Substitutions in a minibinder against a TIR domain-containing protein

The target was a TIR domain-containing protein from Brassicaceae, possibly just one domain of it.

Target sequence: MASSSSSSSLALIWLYHVFLSFRGEDVRKGFLSHILKEFKSKGIIVFIDNEIKRGESVGPGLVKAIRHSRVSVVSLSPNYASSSWCLDELVAIMKCREEVGQTVLTIFYKVDPSDVRKQTGDFGKAFDGTCVGKTEEGKEAWRQALNDVAGIAGYHSSNWLAHFFFILPCGY

Starting binder sequence: MTLEEFFEKIFEILKDDLTPEGYYKFVYNYAIEELGIDISKDFLSKEERKKVKKIAEKIKEFAEENGVEFDIGEFFNFAKEQ

Nothing here was measured: all structures and binding effects were computed predictions.

1. When F62W was introduced into the starting binder, predicted binding weakened. In helix 3, F62 had rested against target G43, I44 and I45. Tryptophan kept these neighbours and reached target K40, but binder F26 lost contact with target H17. The larger ring may have disturbed the fit nearby. The starting sequence remained the working design.

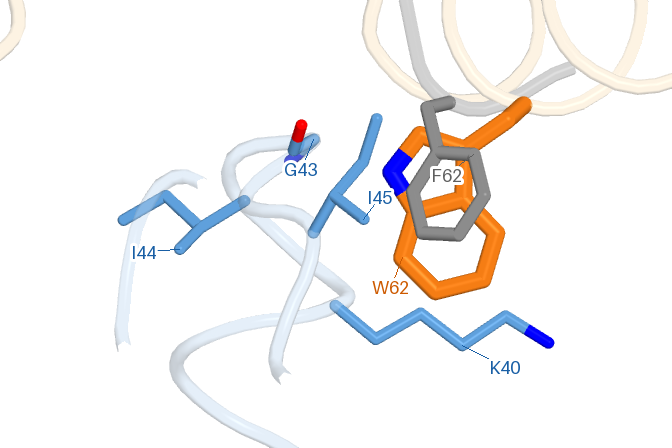
F62W beside target K40, G43, I44 and I45, with the old side chain in gray, the new one in orange and target residues in blue. Only one of the repeated predictions is pictured each time, with dashes for its possible hydrogen bonds; only those that persist from model to model count as bonds in the text.

2. K9R, set against the working design, came out weaker in predicted binding. Both lysine and arginine at this helix 1 position lay against target L105, and binder N66 shifted from target K42 to G43. The charge was conserved, and these small changes did not explain the loss. K9 was kept.

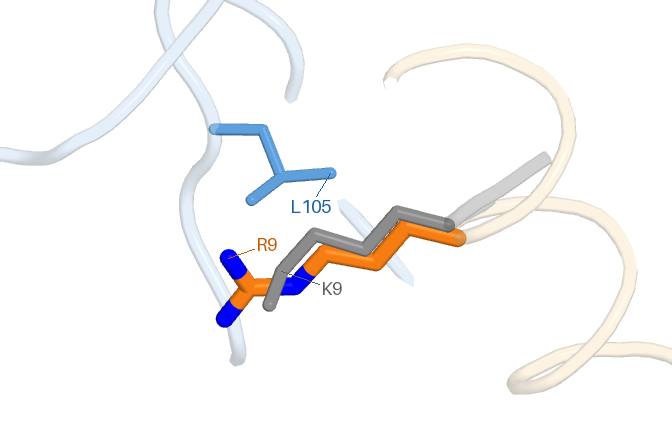
K9R with target L105.

3. For the L14I, F62E candidate, predicted binding strength shrank sharply. Isoleucine in helix 1 kept the leucine's contacts with target H17, I44 and R70. Glutamate at 62 formed a salt bridge with target K40 but gave up G43, I44 and I45, while binder F11 lost target K42 and I44. Uncovering the hydrophobic surface around target I44 probably cost more than the salt bridge returned, although L14I may have contributed. Both substitutions were dropped.

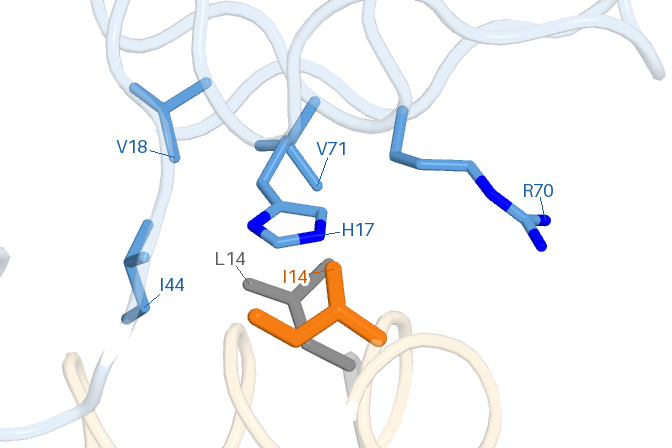
L14I among target H17, V18, I44, R70 and V71.

4. Against the target, the I10L, N29Y candidate was predicted to perform worse than the working design. Leucine at 10, in helix 1, kept target F39 and L105 and added V18, I44 and V71. Tyrosine at 29, in helix 2, touched target I13 just as asparagine had. Elsewhere, binder I13 lost target V71 and binder F26 lost target H17. The leucine's wider reach did not make a better candidate, but neither substitution could be blamed individually. Neither was kept.

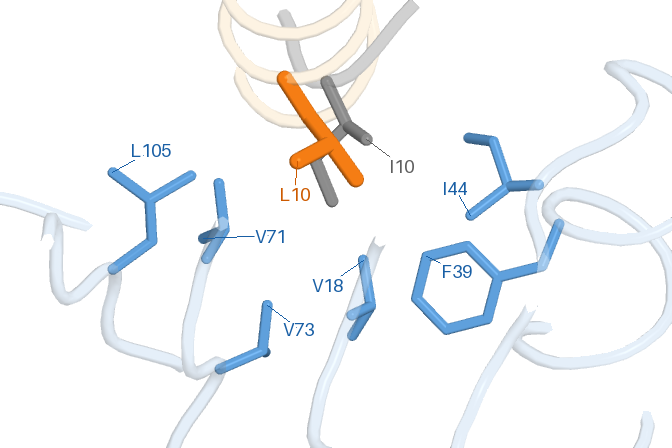
I10L among target V18, F39, I44, V71, V73 and L105.

5. With I13V and F26H introduced into the binder, modelled binding weakened. In helix 2, F26 had nestled among target W14, L15, Y16, H17 and I45. Histidine gained a hydrogen bond to the target L15 backbone but lost Y16 and H17. In helix 1, V13 kept target V71 and met R70 through a backbone hydrogen bond in place of packing. The smaller, more polar ring at 26 plausibly filled its site less well, though its effect was not isolated. The working design was unchanged.

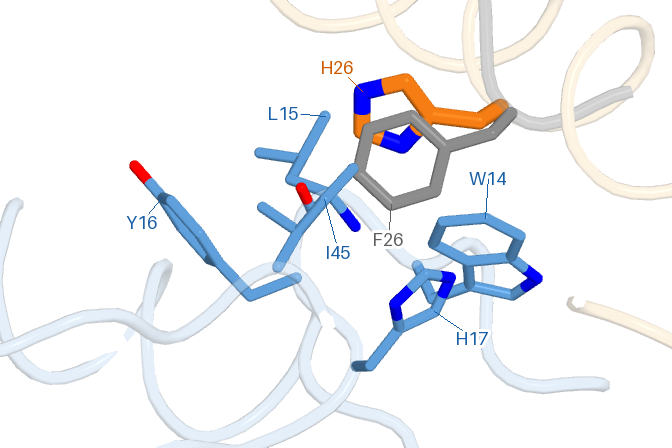
F26H with target W14, L15, Y16, H17 and I45.

6. Y30I, compared with the working design, was predicted to bind more strongly. The tyrosine in helix 2 had leaned on target L15, whereas isoleucine only grazed it. The neighbouring binder residue, N29, gained a hydrogen bond to the backbone of target W14. Removing the bulky ring may have let helix 2 settle better against this target loop. Y30I was carried into the working design.

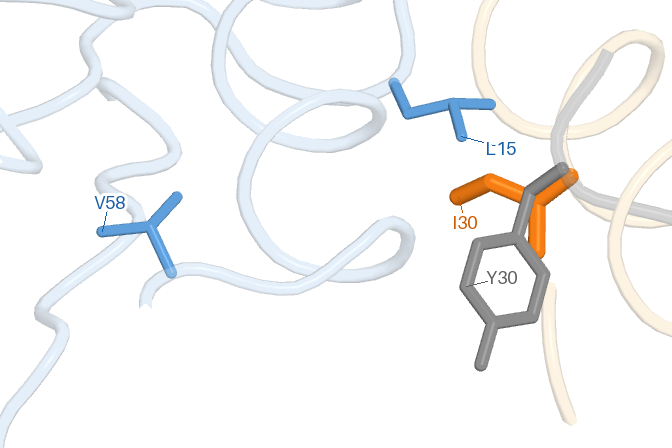
Y30I with target L15 and V58.

7. For the F26W, N29Q candidate, computed binding strength fell steeply. Tryptophan kept target L15 and I45 and hydrogen-bonded to the L15 backbone, but lost W14, Y16 and H17. Glutamine preserved the asparagine's contacts, added a hydrogen bond to the target L12 backbone and lay against W14. Binder F62 lost target I44. The extra hydrogen bonds apparently did not make up for the poorer packing, and the pair was discarded.

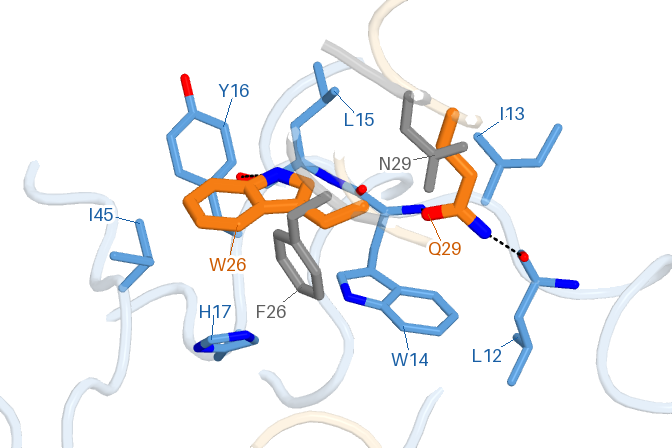
F26W and N29Q with target L12 through H17 and I45.

8. Against the target, the Y23N candidate performed far worse in the prediction than the working design. Y23, in helix 2, had made a hydrogen bond to the backbone of target G43, while asparagine held no consistent contact with the target. Binder N66 gained a contact with target G43 without rescuing the result. Asparagine can also form hydrogen bonds, so the likely problem was its shorter reach. Y23 was retained.

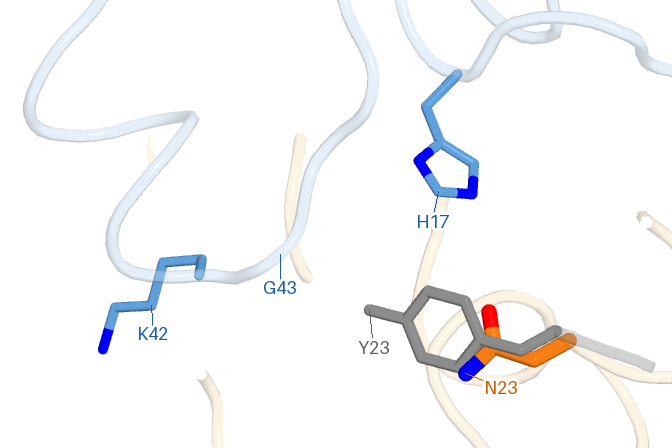
Y23N near target H17, K42 and G43.

9. When F6I and F26A were introduced, predicted binding weakened. In helix 1, F6 had spanned target V73, L105, I107 and Y155. Isoleucine reached only target G154 and Y155, leaving the strand residues behind, and alanine at 26 kept none of the phenylalanine's contacts. New contacts from binder I13 to target T103 and from binder E65 to target K40 did not compensate. Lost hydrophobic burial was the likely cause, with each position's share unknown. Both phenylalanines stayed.

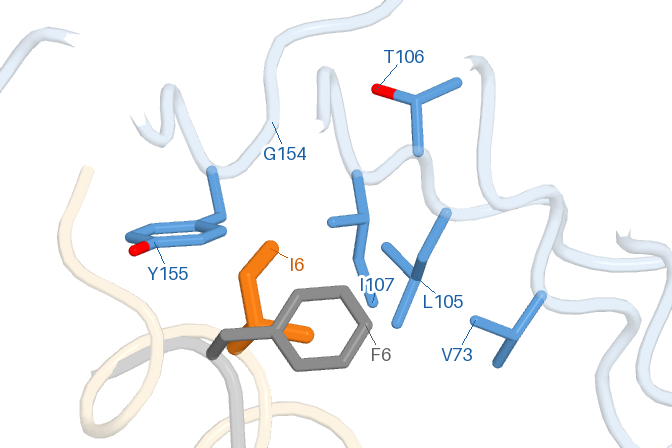
F6I with target V73, L105, T106, I107, G154 and Y155.

10. I10L with L18H, versus the working design, was far weaker in modelled binding. L10 again added target V18, I44 and V71, while binder I13 traded target V71 for L105. Near the end of helix 1, L18 had covered target I44, but histidine met G43 instead. The loss was larger than in candidate 4, which also carried I10L. That suggested a poor match between the polar ring and a hydrophobic site, without proving it. Neither substitution was adopted.

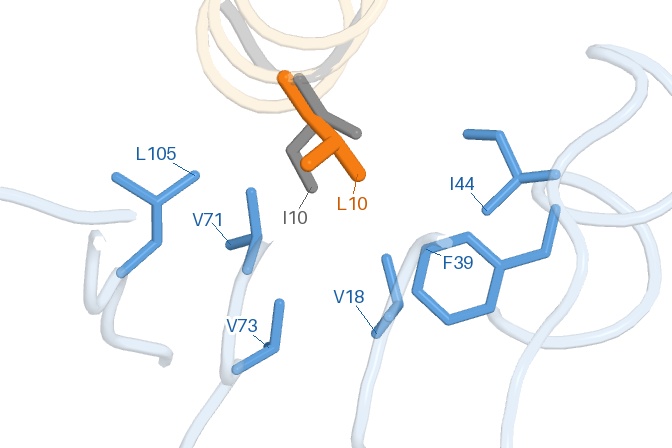
I10L with target V18, F39, I44, V71, V73 and L105.

11. For the L18V candidate, predicted binding strength shrank greatly. Leucine had sat against target I44, whereas valine only brushed H17, K42, G43 and I44. Binder N66 moved from target K42 to K40 and G43, and binder E65 formed a salt bridge with K40. Since valine is also nonpolar, this single substitution suggested that position 18 needed leucine's length and shape as well as its hydrophobicity. L18 was kept.

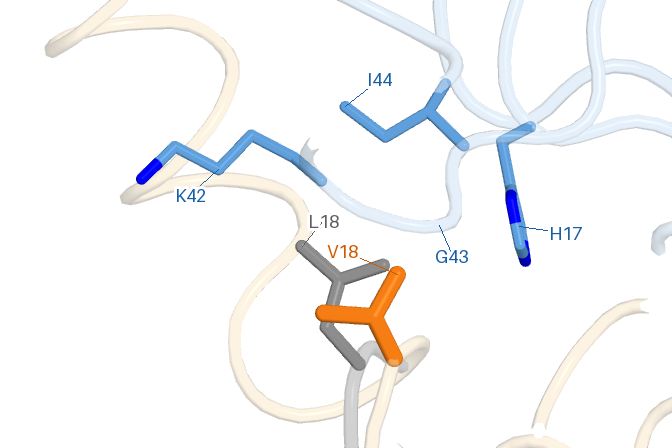
L18V near target H17, K42, G43 and I44.

12. Against the target, the F7H candidate was predicted to perform on par with the working design. F7, in helix 1, had lain along a target helix at I35, E38 and F39. Histidine touched only E38, and the salt bridge from binder E65 to target K40 appeared again. Either the lost contacts contributed little or other changes offset them. With no gain, F7H was not carried forward.

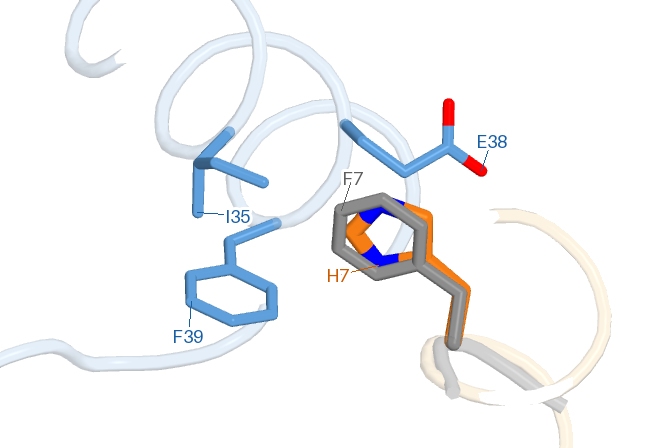
F7H beside target I35, E38 and F39.

13. With T2S and I10L introduced, predicted binding stayed about the same. In the binder's N-terminal loop, T2 had skimmed target Y155 and N159, and serine skimmed only Y155. L10 kept target F39 and L105 and added V18 and V71, while binder L18 shifted from target I44 to H17. Unless T2S masked a cost, leucine was tolerated at 10, which pointed toward N29Y and L18H as the liabilities in candidates 4 and 10. The working design stood.

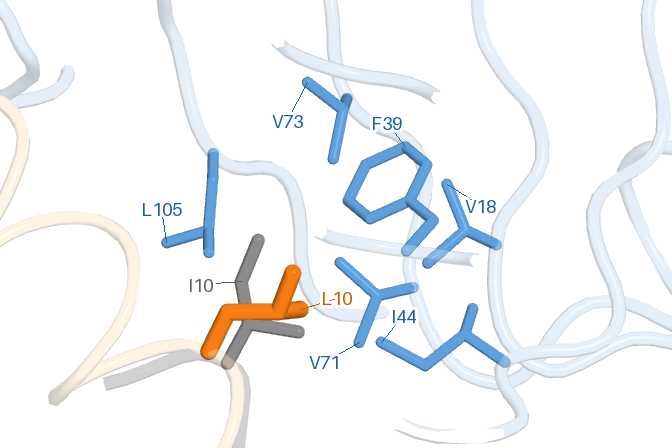
I10L alongside target V18, F39, I44, V71, V73 and L105.

14. F7K with F26Y, relative to the working design, was far weaker in computed binding. Lysine at 7 kept only target E38. Tyrosine at 26 hydrogen-bonded to the target L15 backbone and lost Y16 and H17, as histidine and tryptophan had. F7H had shed the same contacts as F7K without harm, so F26Y was a plausible cause, although a charge near target I35 and F39 could also have been costly. Both were dropped.

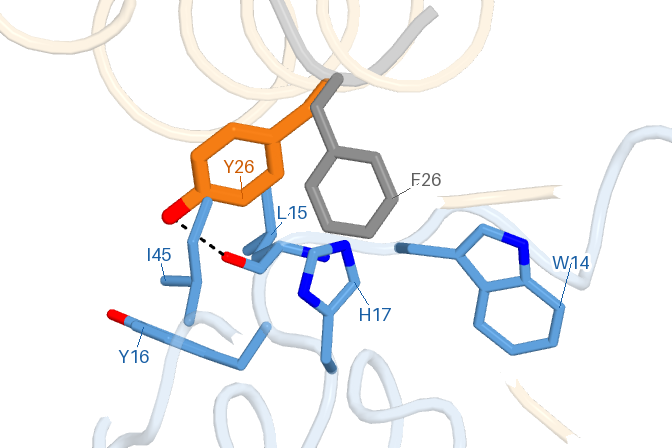
F26Y with target W14, L15, Y16, H17 and I45.

15. For the I30E, E34L candidate, predicted binding strength grew. Both positions lay in helix 2, at the edge of the interface. Glutamate at 30, like isoleucine, made only glancing contact with target L15. E34 had been in faint contact with target L15 and K64, and leucine just grazed L15. Binder E65 gained its salt bridge with target K40, but that had also appeared in candidates that did not improve. The contacts therefore left the gain unexplained. Both substitutions entered the working design.

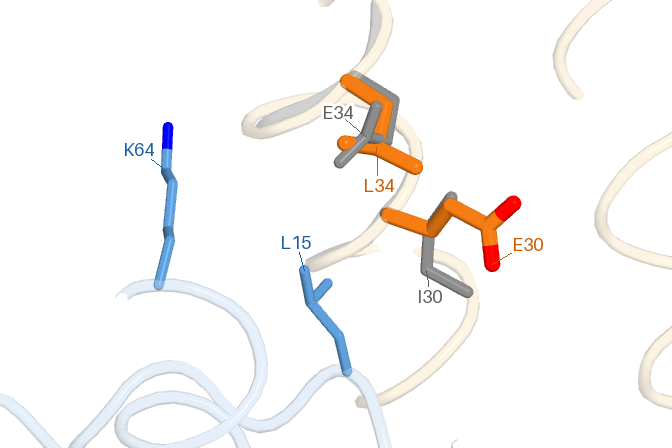
I30E and E34L near target L15 and K64.

16. Against the target, the I10E, F62H candidate was predicted to perform far worse than the working design. I10 had contacted target F39 and L105, and F62 had covered target G43, I44 and I45. The candidate could not be placed reliably on the target, so its new contacts were unknown. A charge and a polar ring at these hydrophobic sites probably undermined the interface, but their effects could not be separated. Neither was kept.

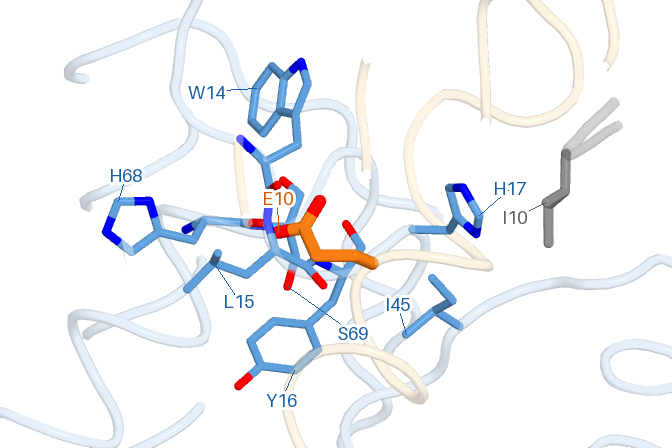
I10E, with the variant laid onto the earlier design's pose and target W14, L15, Y16, H17, I45, H68 and S69 drawn.

The best design overall was candidate 15, which differed from the start by Y30E (reached through Y30I) and E34L. It was predicted to bind far better than the starting binder, and its interface was modelled with confidence.

Final binder sequence: MTLEEFFEKIFEILKDDLTPEGYYKFVYNEAIELLGIDISKDFLSKEERKKVKKIAEKIKEFAEENGVEFDIGEFFNFAKEQ

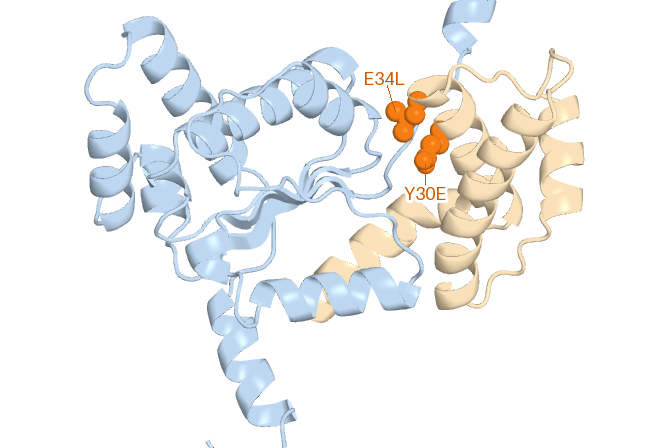
The whole final complex, with the target in pale blue, the binder in pale orange and the side chains changed by Y30E and E34L as orange spheres.

The predictions favored a binder with closely fitted hydrophobic side chains. In helix 1, F6 and I10 covered target F39 and the strand surface around L105, with leucine apparently acceptable at 10. Binder F11, L14, L18 and F62 surrounded target I44. Position 18 called for leucine's reach, and position 62 did better with phenylalanine than with tryptophan. In helix 2, Y23 supplied a long side chain that hydrogen-bonded to the target G43 backbone, and F26 fitted the target loop from W14 to H17. Every candidate that replaced F26 fared worse, although each also carried a second substitution.

Around this core, the final model held salt bridges from binder D17, E33 and E65 to target R70, K64 and K40, respectively, and a hydrogen bond from binder N29 to the target W14 backbone. None of these was tested alone. The predicted gains came at the rim near target L15, first from replacing the tyrosine at 30 and then from pairing glutamate at 30 with leucine at 34. Position 7 tolerated histidine, whereas position 9 preferred lysine to arginine. The predictions argued against shortening L18 or Y23, putting charged or polar groups into the core, and trading well-fitted hydrophobic contact for an extra hydrogen bond or salt bridge.